The target is a C2 domain-containing protein from Aculeata, possibly a single domain of it.

Target sequence: MPFKKFRPKFSIYQVCITILEARYLPQNANPLVIVKVGNRKRRTVLREKTDNPIYNEYFVFDFTCSLDNLLNTRITIAVYLRTFVRLKFHGNTSFEVATVWEQPDRQYYHKWAVLTDPKDLTAGPKGYVKCNITVNVKDEKVKVHPEILDEDDIEGNLLLPIGGEKLPFRQRARYVFIVYRADGLPD

Starting nanobody, numbered sequentially along the chain: DVQLVESGGGSVQAGGSLRLSCAASGRISSFNSMAWFRQAPGKEREFVVAIEVELGVTSYADSVKGRFTISVDNAKDTVYLQMNSLKPEDTAVYYCAAIKTNEATDGLTPYWGLGTQVTVSS

Folding the sequences together gives this model.
Amino acid sequence: MPFKKFRPKFSIYQVCITILEARYLPQNANPLVIVKVGNRKRRTVLREKTDNPIYNEYFVFDFTCSLDNLLNTRITIAVYLRTFVRLKFHGNTSFEVATVWEQPDRQYYHKWAVLTDPKDLTAGPKGYVKCNITVNVKDEKVKVHPEILDEDDIEGNLLLPIGGEKLPFRQRARYVFIVYRADGLPD
Amino acid sequence: DVQLVESGGGSVQAGGSLRLSCAASGRISSFNSMAWFRQAPGKEREFVVAIEVELGVTSYADSVKGRFTISVDNAKDTVYLQMNSLKPEDTAVYYCAAIKTNEATDGLTPYWGLGTQVTVSS
Repeated sequence: MPFKKFRPKFSIYQVCITILEARYLPQNANPLVIVKVGNRKRRTVLREKTDNPIYNEYFVFDFTCSLDNLLNTRITIAVYLRTFVRLKFHGNTSFEVATVWEQPDRQYYHKWAVLTDPKDLTAGPKGYVKCNITVNVKDEKVKVHPEILDEDDIEGNLLLPIGGEKLPFRQRARYVFIVYRADGLPD
Repeated sequence: DVQLVESGGGSVQAGGSLRLSCAASGRISSFNSMAWFRQAPGKEREFVVAIEVELGVTSYADSVKGRFTISVDNAKDTVYLQMNSLKPEDTAVYYCAAIKTNEATDGLTPYWGLGTQVTVSS
């Protein structure tokens, strides 16, 4: 008897990413965000002389593949700083599409991705990127966004949360910001 | 090695325009950035503009922002510098550069053109 050939079921998927803003970048930086999904790469505009850029940029990545191939696809959100003649890597976060697929409604909505340097993990957090990420299947109904009570609460809205645990850099940066605002004077 | 040959220099009155070209002997897509630098007599070579080749991200020196525009034609392996609203202070030899980066060492390796003279008279 001939061997039965098995074929993976292919479907049409979309990975949709919005880059809203970043915070706690170096002072007077010239940041942009590179979004990579698999081998496809997109970027935001460059913002100049800011440590808290606002982007509000939407990217769509279309895939025709098996679910297993989709779920093993990597998402990378990276911040680069423009200098003189180059873009210099600052920090990133990276995870598989499976991480998003496992979320309620296959989405992150107004969540903060922590930036780290994969070549120096002891450096801790190097900033945060607020983003939306959804994974859509062809002909799925429009998603409903969850209610977010305080979108500026980075600790409460981490994309990859570390339950109850506080990061040293994030904790120090948050403390300094609160003390500065509490005295009520502009710098 | 890549050879870079600039052209389009010359003399122009203040307020005028010039377009510089930089022809590369190899694929400019093999480099990380293309750039223009300039050097006035008795001064050090200074940055004018760069473009990161893969993503098209530009960086302009403040003194030329809004007046100069870099562009790339990958099919012709040619880089252009459109210079508008020229000032006497823009008088210099203009050099094209192709730049490779080494991310492991954070190093830059520039490959320089021969230069082309731009003279802006009052």

All structures and binding effects described here come from computation rather than measurement.

The first variant carries G107→K in the binder's CDR3, where the glycine only grazes target R86. The substitution is predicted to leave binding about as it is. The lysine finds no lasting partner on the target, and the starting design remains the running best.

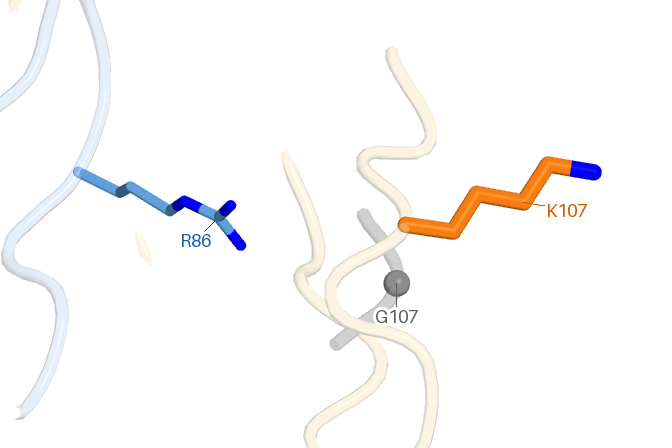
G107→K beside target R86, with the old side chain in gray, the new one in orange and target residues in blue. These views use one predicted model apiece and draw its polar contacts as dashes; some don't hold up in repeat predictions, and the text doesn't count them.

D106→W replaces the neighboring aspartate, which forms salt bridges with target R86 and K88 and a backbone hydrogen bond to R86. The change greatly hurts predicted binding. No reliable binding pose emerges, perhaps because tryptophan both removes the complementary charge and adds considerable bulk.

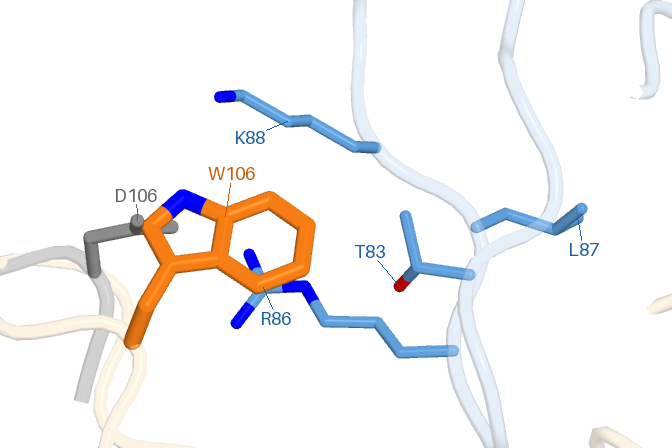
D106→W with target T83, R86, L87 and K88.

In CDR2, L55→F alters a leucine that rests against target I34 and R43 and hydrogen-bonds to R43 through its backbone. For this variant, the predicted affinity improves. Phenylalanine keeps those contacts and also reaches target K41 and L87, so its broad ring probably covers more of the nonpolar surface on these strands. This variant becomes the running best.

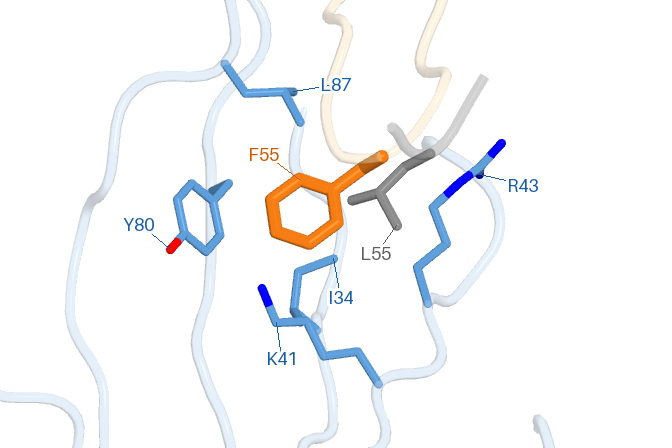
L55→F among target I34, K41, R43, Y80 and L87.

A104→E changes a CDR3 alanine that has no persistent contact with the target. All told, the variant is expected to bind much as before. The glutamate also stays unpaired, suggesting that negative charge offers little without a partner in reach, and it is not kept.

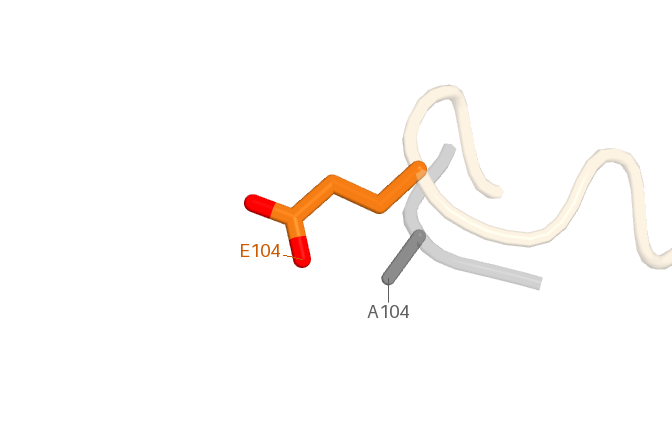
A104→E, with no target residue close enough to be drawn.

E103→D shortens a CDR3 side chain that brushes target K119. The modelled interface binds about equally well. The aspartate forms a salt bridge with target R86, and binder L108 gains contact with target V85, yet these additions bring no clear benefit. The running best is unchanged.

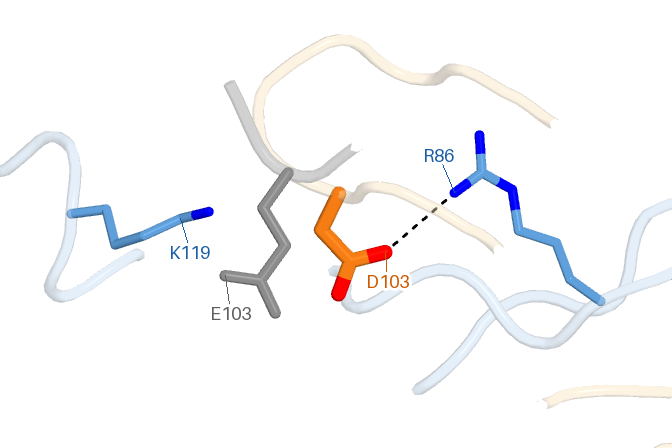
E103→D with target R86 and K119.

L108→M replaces a CDR3 leucine that lies against target R86. As a variant of the running best, it is a weaker binder in the prediction. Methionine touches both target V85 and R86, but binder D106 loses its backbone hydrogen bond to R86. The extra contact may come at the expense of the loop's seating, and leucine stays.

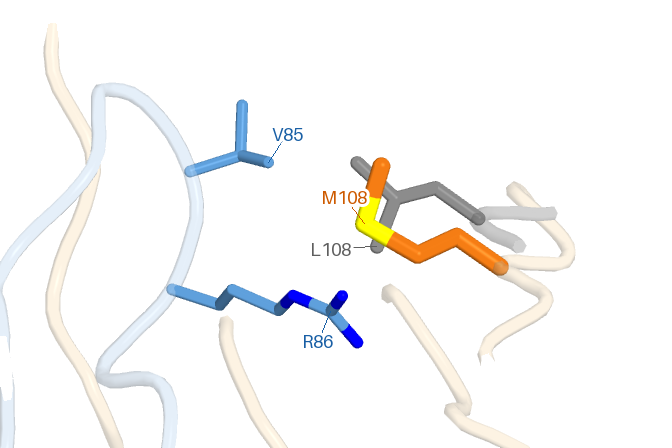
L108→M with target V85 and R86.

In CDR1, S33→A removes the hydroxyl of a serine that hydrogen-bonds to the backbone of target V85. What this does to predicted binding is weaken it sharply. The complex can no longer be modelled with confidence, which suggests that this position needs a polar group able to engage the target.

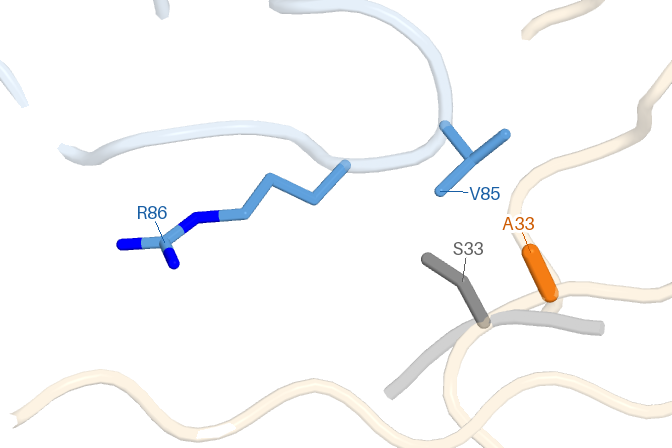
S33→A with target V85 and R86.

V57→S affects a CDR2 valine nestled among target L32, R43, R82 and L87. The change severely hurts computed binding. No dependable pose is found, plausibly because a small polar serine cannot replace valine's fit against two leucines and the hydrocarbon stems of two arginines.

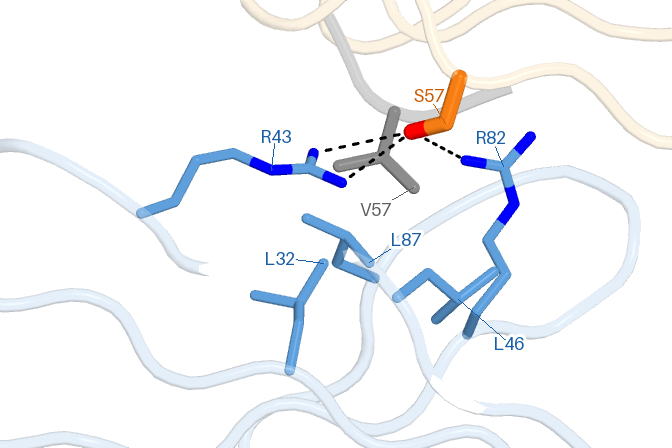
V57→S among target L32, R43, L46, R82 and L87.

E52→Y replaces a CDR2 glutamate that leans on target L87. The predicted affinity declines steeply. The variant has no trustworthy pose, so the cause is uncertain: the ring may be too large, or the negative charge may matter near this basic surface.

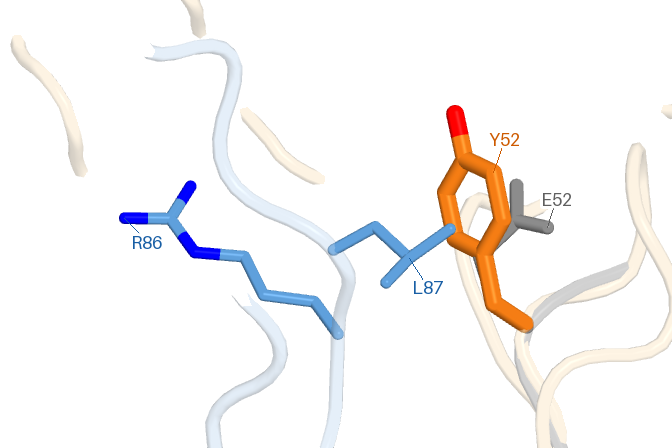
E52→Y near target R86 and L87, with the variant laid onto the earlier design's pose.

V57→D returns to the valine that contacts target L32, R43, R82 and L87. All told, this variant is predicted to bind far more weakly. Its placement on the target is again uncertain. Although two arginines are close, the site appears to need nonpolar packing more than a countercharge, and valine is retained.

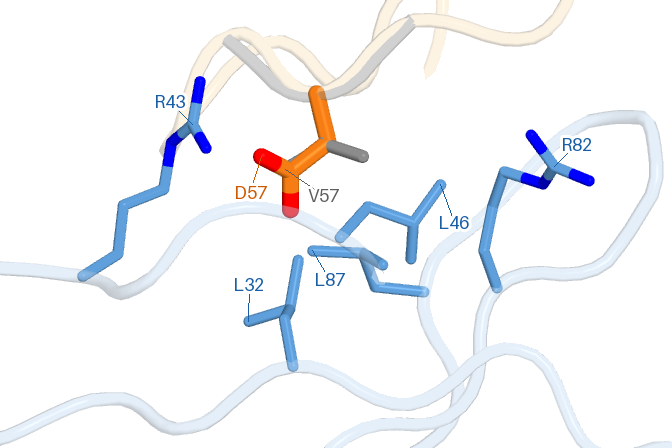
V57→D among target L32, R43, L46, R82 and L87, with the variant laid onto the earlier design's pose.

I99→M changes a CDR3 isoleucine that sits against target V85. The modelled interface binds worse. Methionine still meets V85, while binder S59 gains a hydrogen bond to target R82 and binder T101 trades its packing against target R86 for a hydrogen bond. The stiffer, branched isoleucine may simply fit better, and it stays.

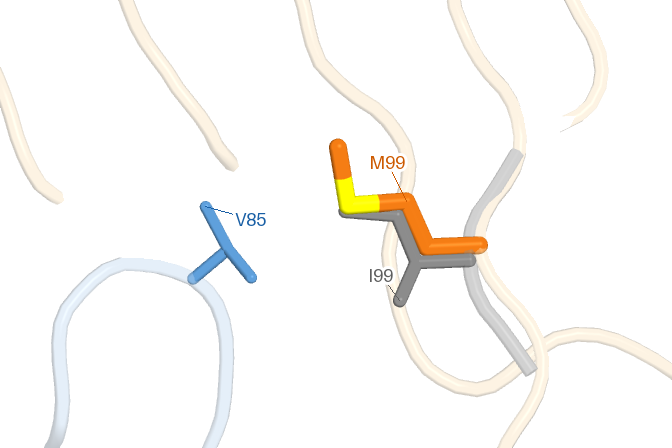
I99→M beside target V85.

D106→S revisits the aspartate that pairs with target R86 and K88 and makes a backbone hydrogen bond to R86. Relative to the running best, the variant is a weaker predicted binder. Serine preserves the hydrogen bond but neither salt bridge. Both replacements tried here remove the charge and both do harm, so the charge probably contributes, with bulk perhaps explaining tryptophan's larger penalty.

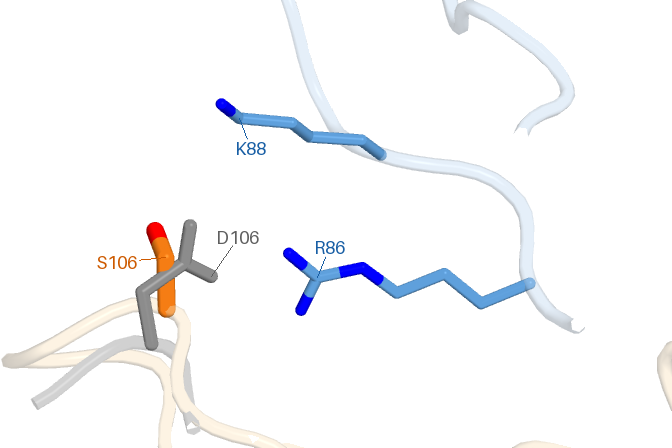
D106→S with target R86 and K88.

E54→W replaces the CDR2 glutamate that forms a salt bridge with target K41. Its predicted effect is to weaken binding. Tryptophan only skims K41. Binder S59 shifts its hydrogen bonding from the backbone of target F84 to target R82 and the T83 backbone, and binder T101 gains a hydrogen bond to target R86. These gains apparently fail to repay the lost charge pair, so glutamate remains.

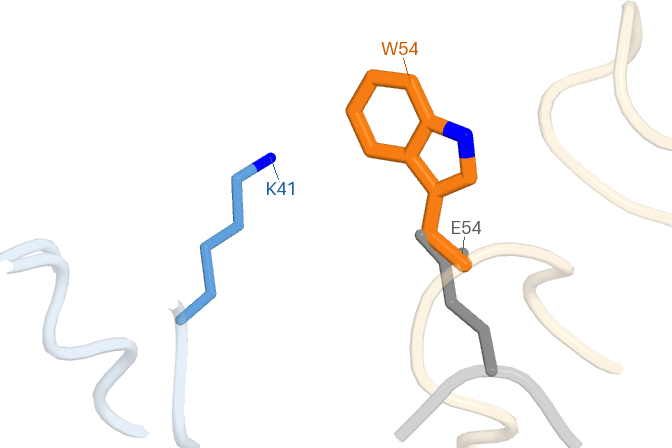
E54→W beside target K41.

S33→E alters the CDR1 serine that hydrogen-bonds to the backbone of target V85. The change helps predicted binding. Glutamate forms a salt bridge with target R82 and lies along V85. New backbone hydrogen bonds also join binder A50 and V57 to target R82, and binder G107 to target R86. Where alanine offered no polar partner, glutamate seems to supply a better one than serine, perhaps by holding R82 in place. The running best now carries F55 and E33.

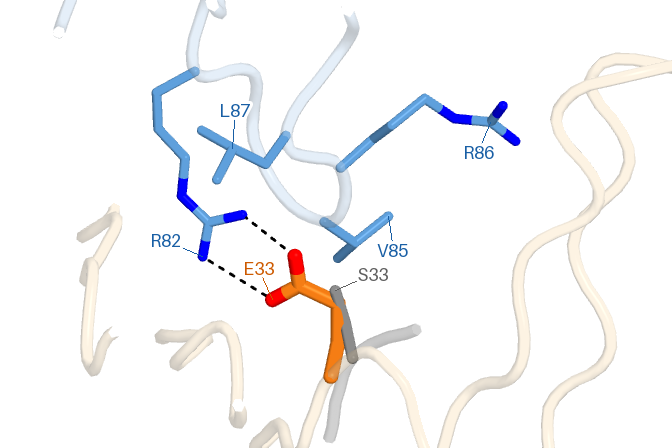
S33→E with target R82, V85, R86 and L87.

S59→K changes a CDR2 serine that fits against target R82 and F84 and hydrogen-bonds to the target backbone at T83 and F84. The computed affinity declines. Lysine keeps only a glancing contact with F84, and the backbone bond between binder G107 and target R86 disappears. A long, positive side chain probably suits this close approach beside an arginine poorly, and serine is kept.

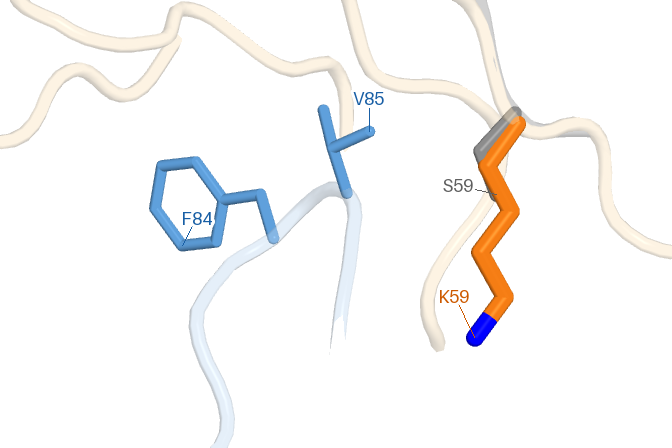
S59→K near target F84 and V85, with the old binder laid onto the new pose.

V57→H replaces a valine that now touches target L32, R43, L46, R82 and L87, with a backbone hydrogen bond to R82. All told, the variant is expected to bind much more weakly. As with serine and aspartate, no convincing pose is obtained. All three are more polar than valine and differ from it in shape, which points to a need for a compact hydrophobic residue.

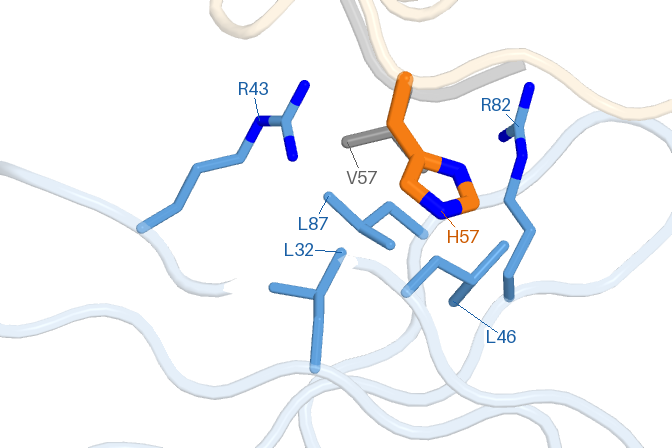
V57→H among target L32, R43, L46, R82 and L87, with the variant laid onto the earlier design's pose.

P110→Y changes a CDR3 proline that makes no sustained contact with the target. The modelled interface binds better. Tyrosine only brushes target V85, and binder G107 loses its backbone hydrogen bond to target R86, so the contacts do not explain the gain. Removing proline may let the loop settle differently. The substitution is carried forward.

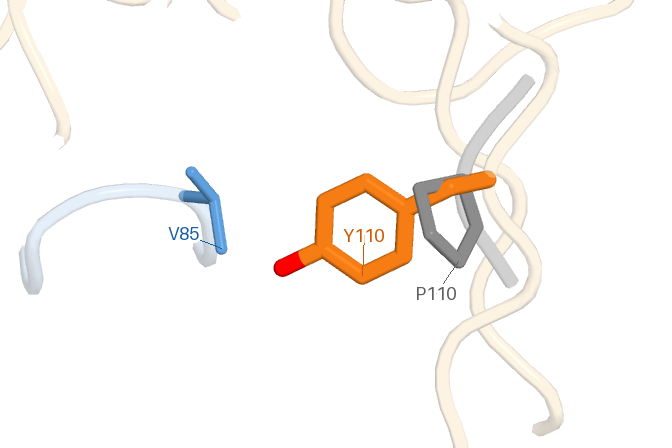
P110→Y near target V85.

The best design overall combines L55→F, S33→E and P110→Y. It has a confidently modelled interface and is predicted to bind far better than the starting nanobody.

Final sequence: DVQLVESGGGSVQAGGSLRLSCAASGRISSFNEMAWFRQAPGKEREFVVAIEVEFGVTSYADSVKGRFTISVDNAKDTVYLQMNSLKPEDTAVYYCAAIKTNEATDGLTYYWGLGTQVTVSS

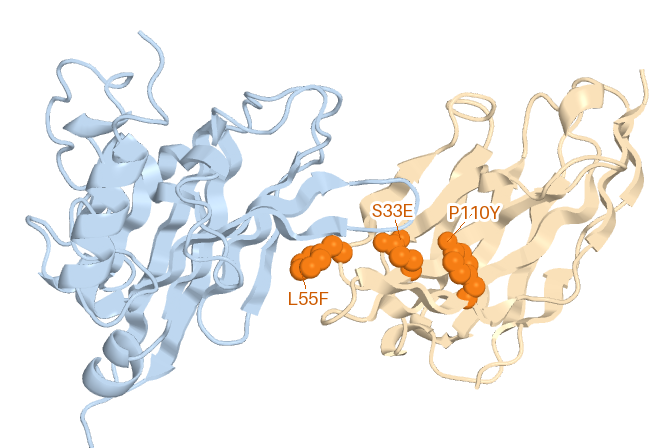
The whole final complex, with the target in pale blue, the binder in pale orange and the side chains that differ from the start as orange spheres.

The predictions favor a binder that combines nonpolar packing with precisely placed negative charge. Against the target's strands, they favor an aromatic F55 over I34, K41 and R43, and a compact, hydrophobic V57 among L32, R43 and R82. Around the target's loop, binder F37, F47, A50 and I99 enclose V85, binder T101 and L108 lie against R86, and the small hydroxyl-bearing S59 bonds to the T83 and F84 backbone. Acidic side chains are favored at binder positions 33, 54 and 106, which pair with target R82, K41 and R86 respectively, and binder K65 pairs with target E48. Glutamate at binder position 52 and tyrosine at 110 are also preferred, for less certain reasons.

The predictions disfavor polar residues at binder position 57, alanine at 33, lysine at 59, bulky aromatics in place of the acids at 52, 54 and 106, loss of the charge at 106, and methionine in place of the branched residues at 99 and 108. Adding charge at 104 or 107, where it finds no partner on the target, brings no predicted gain.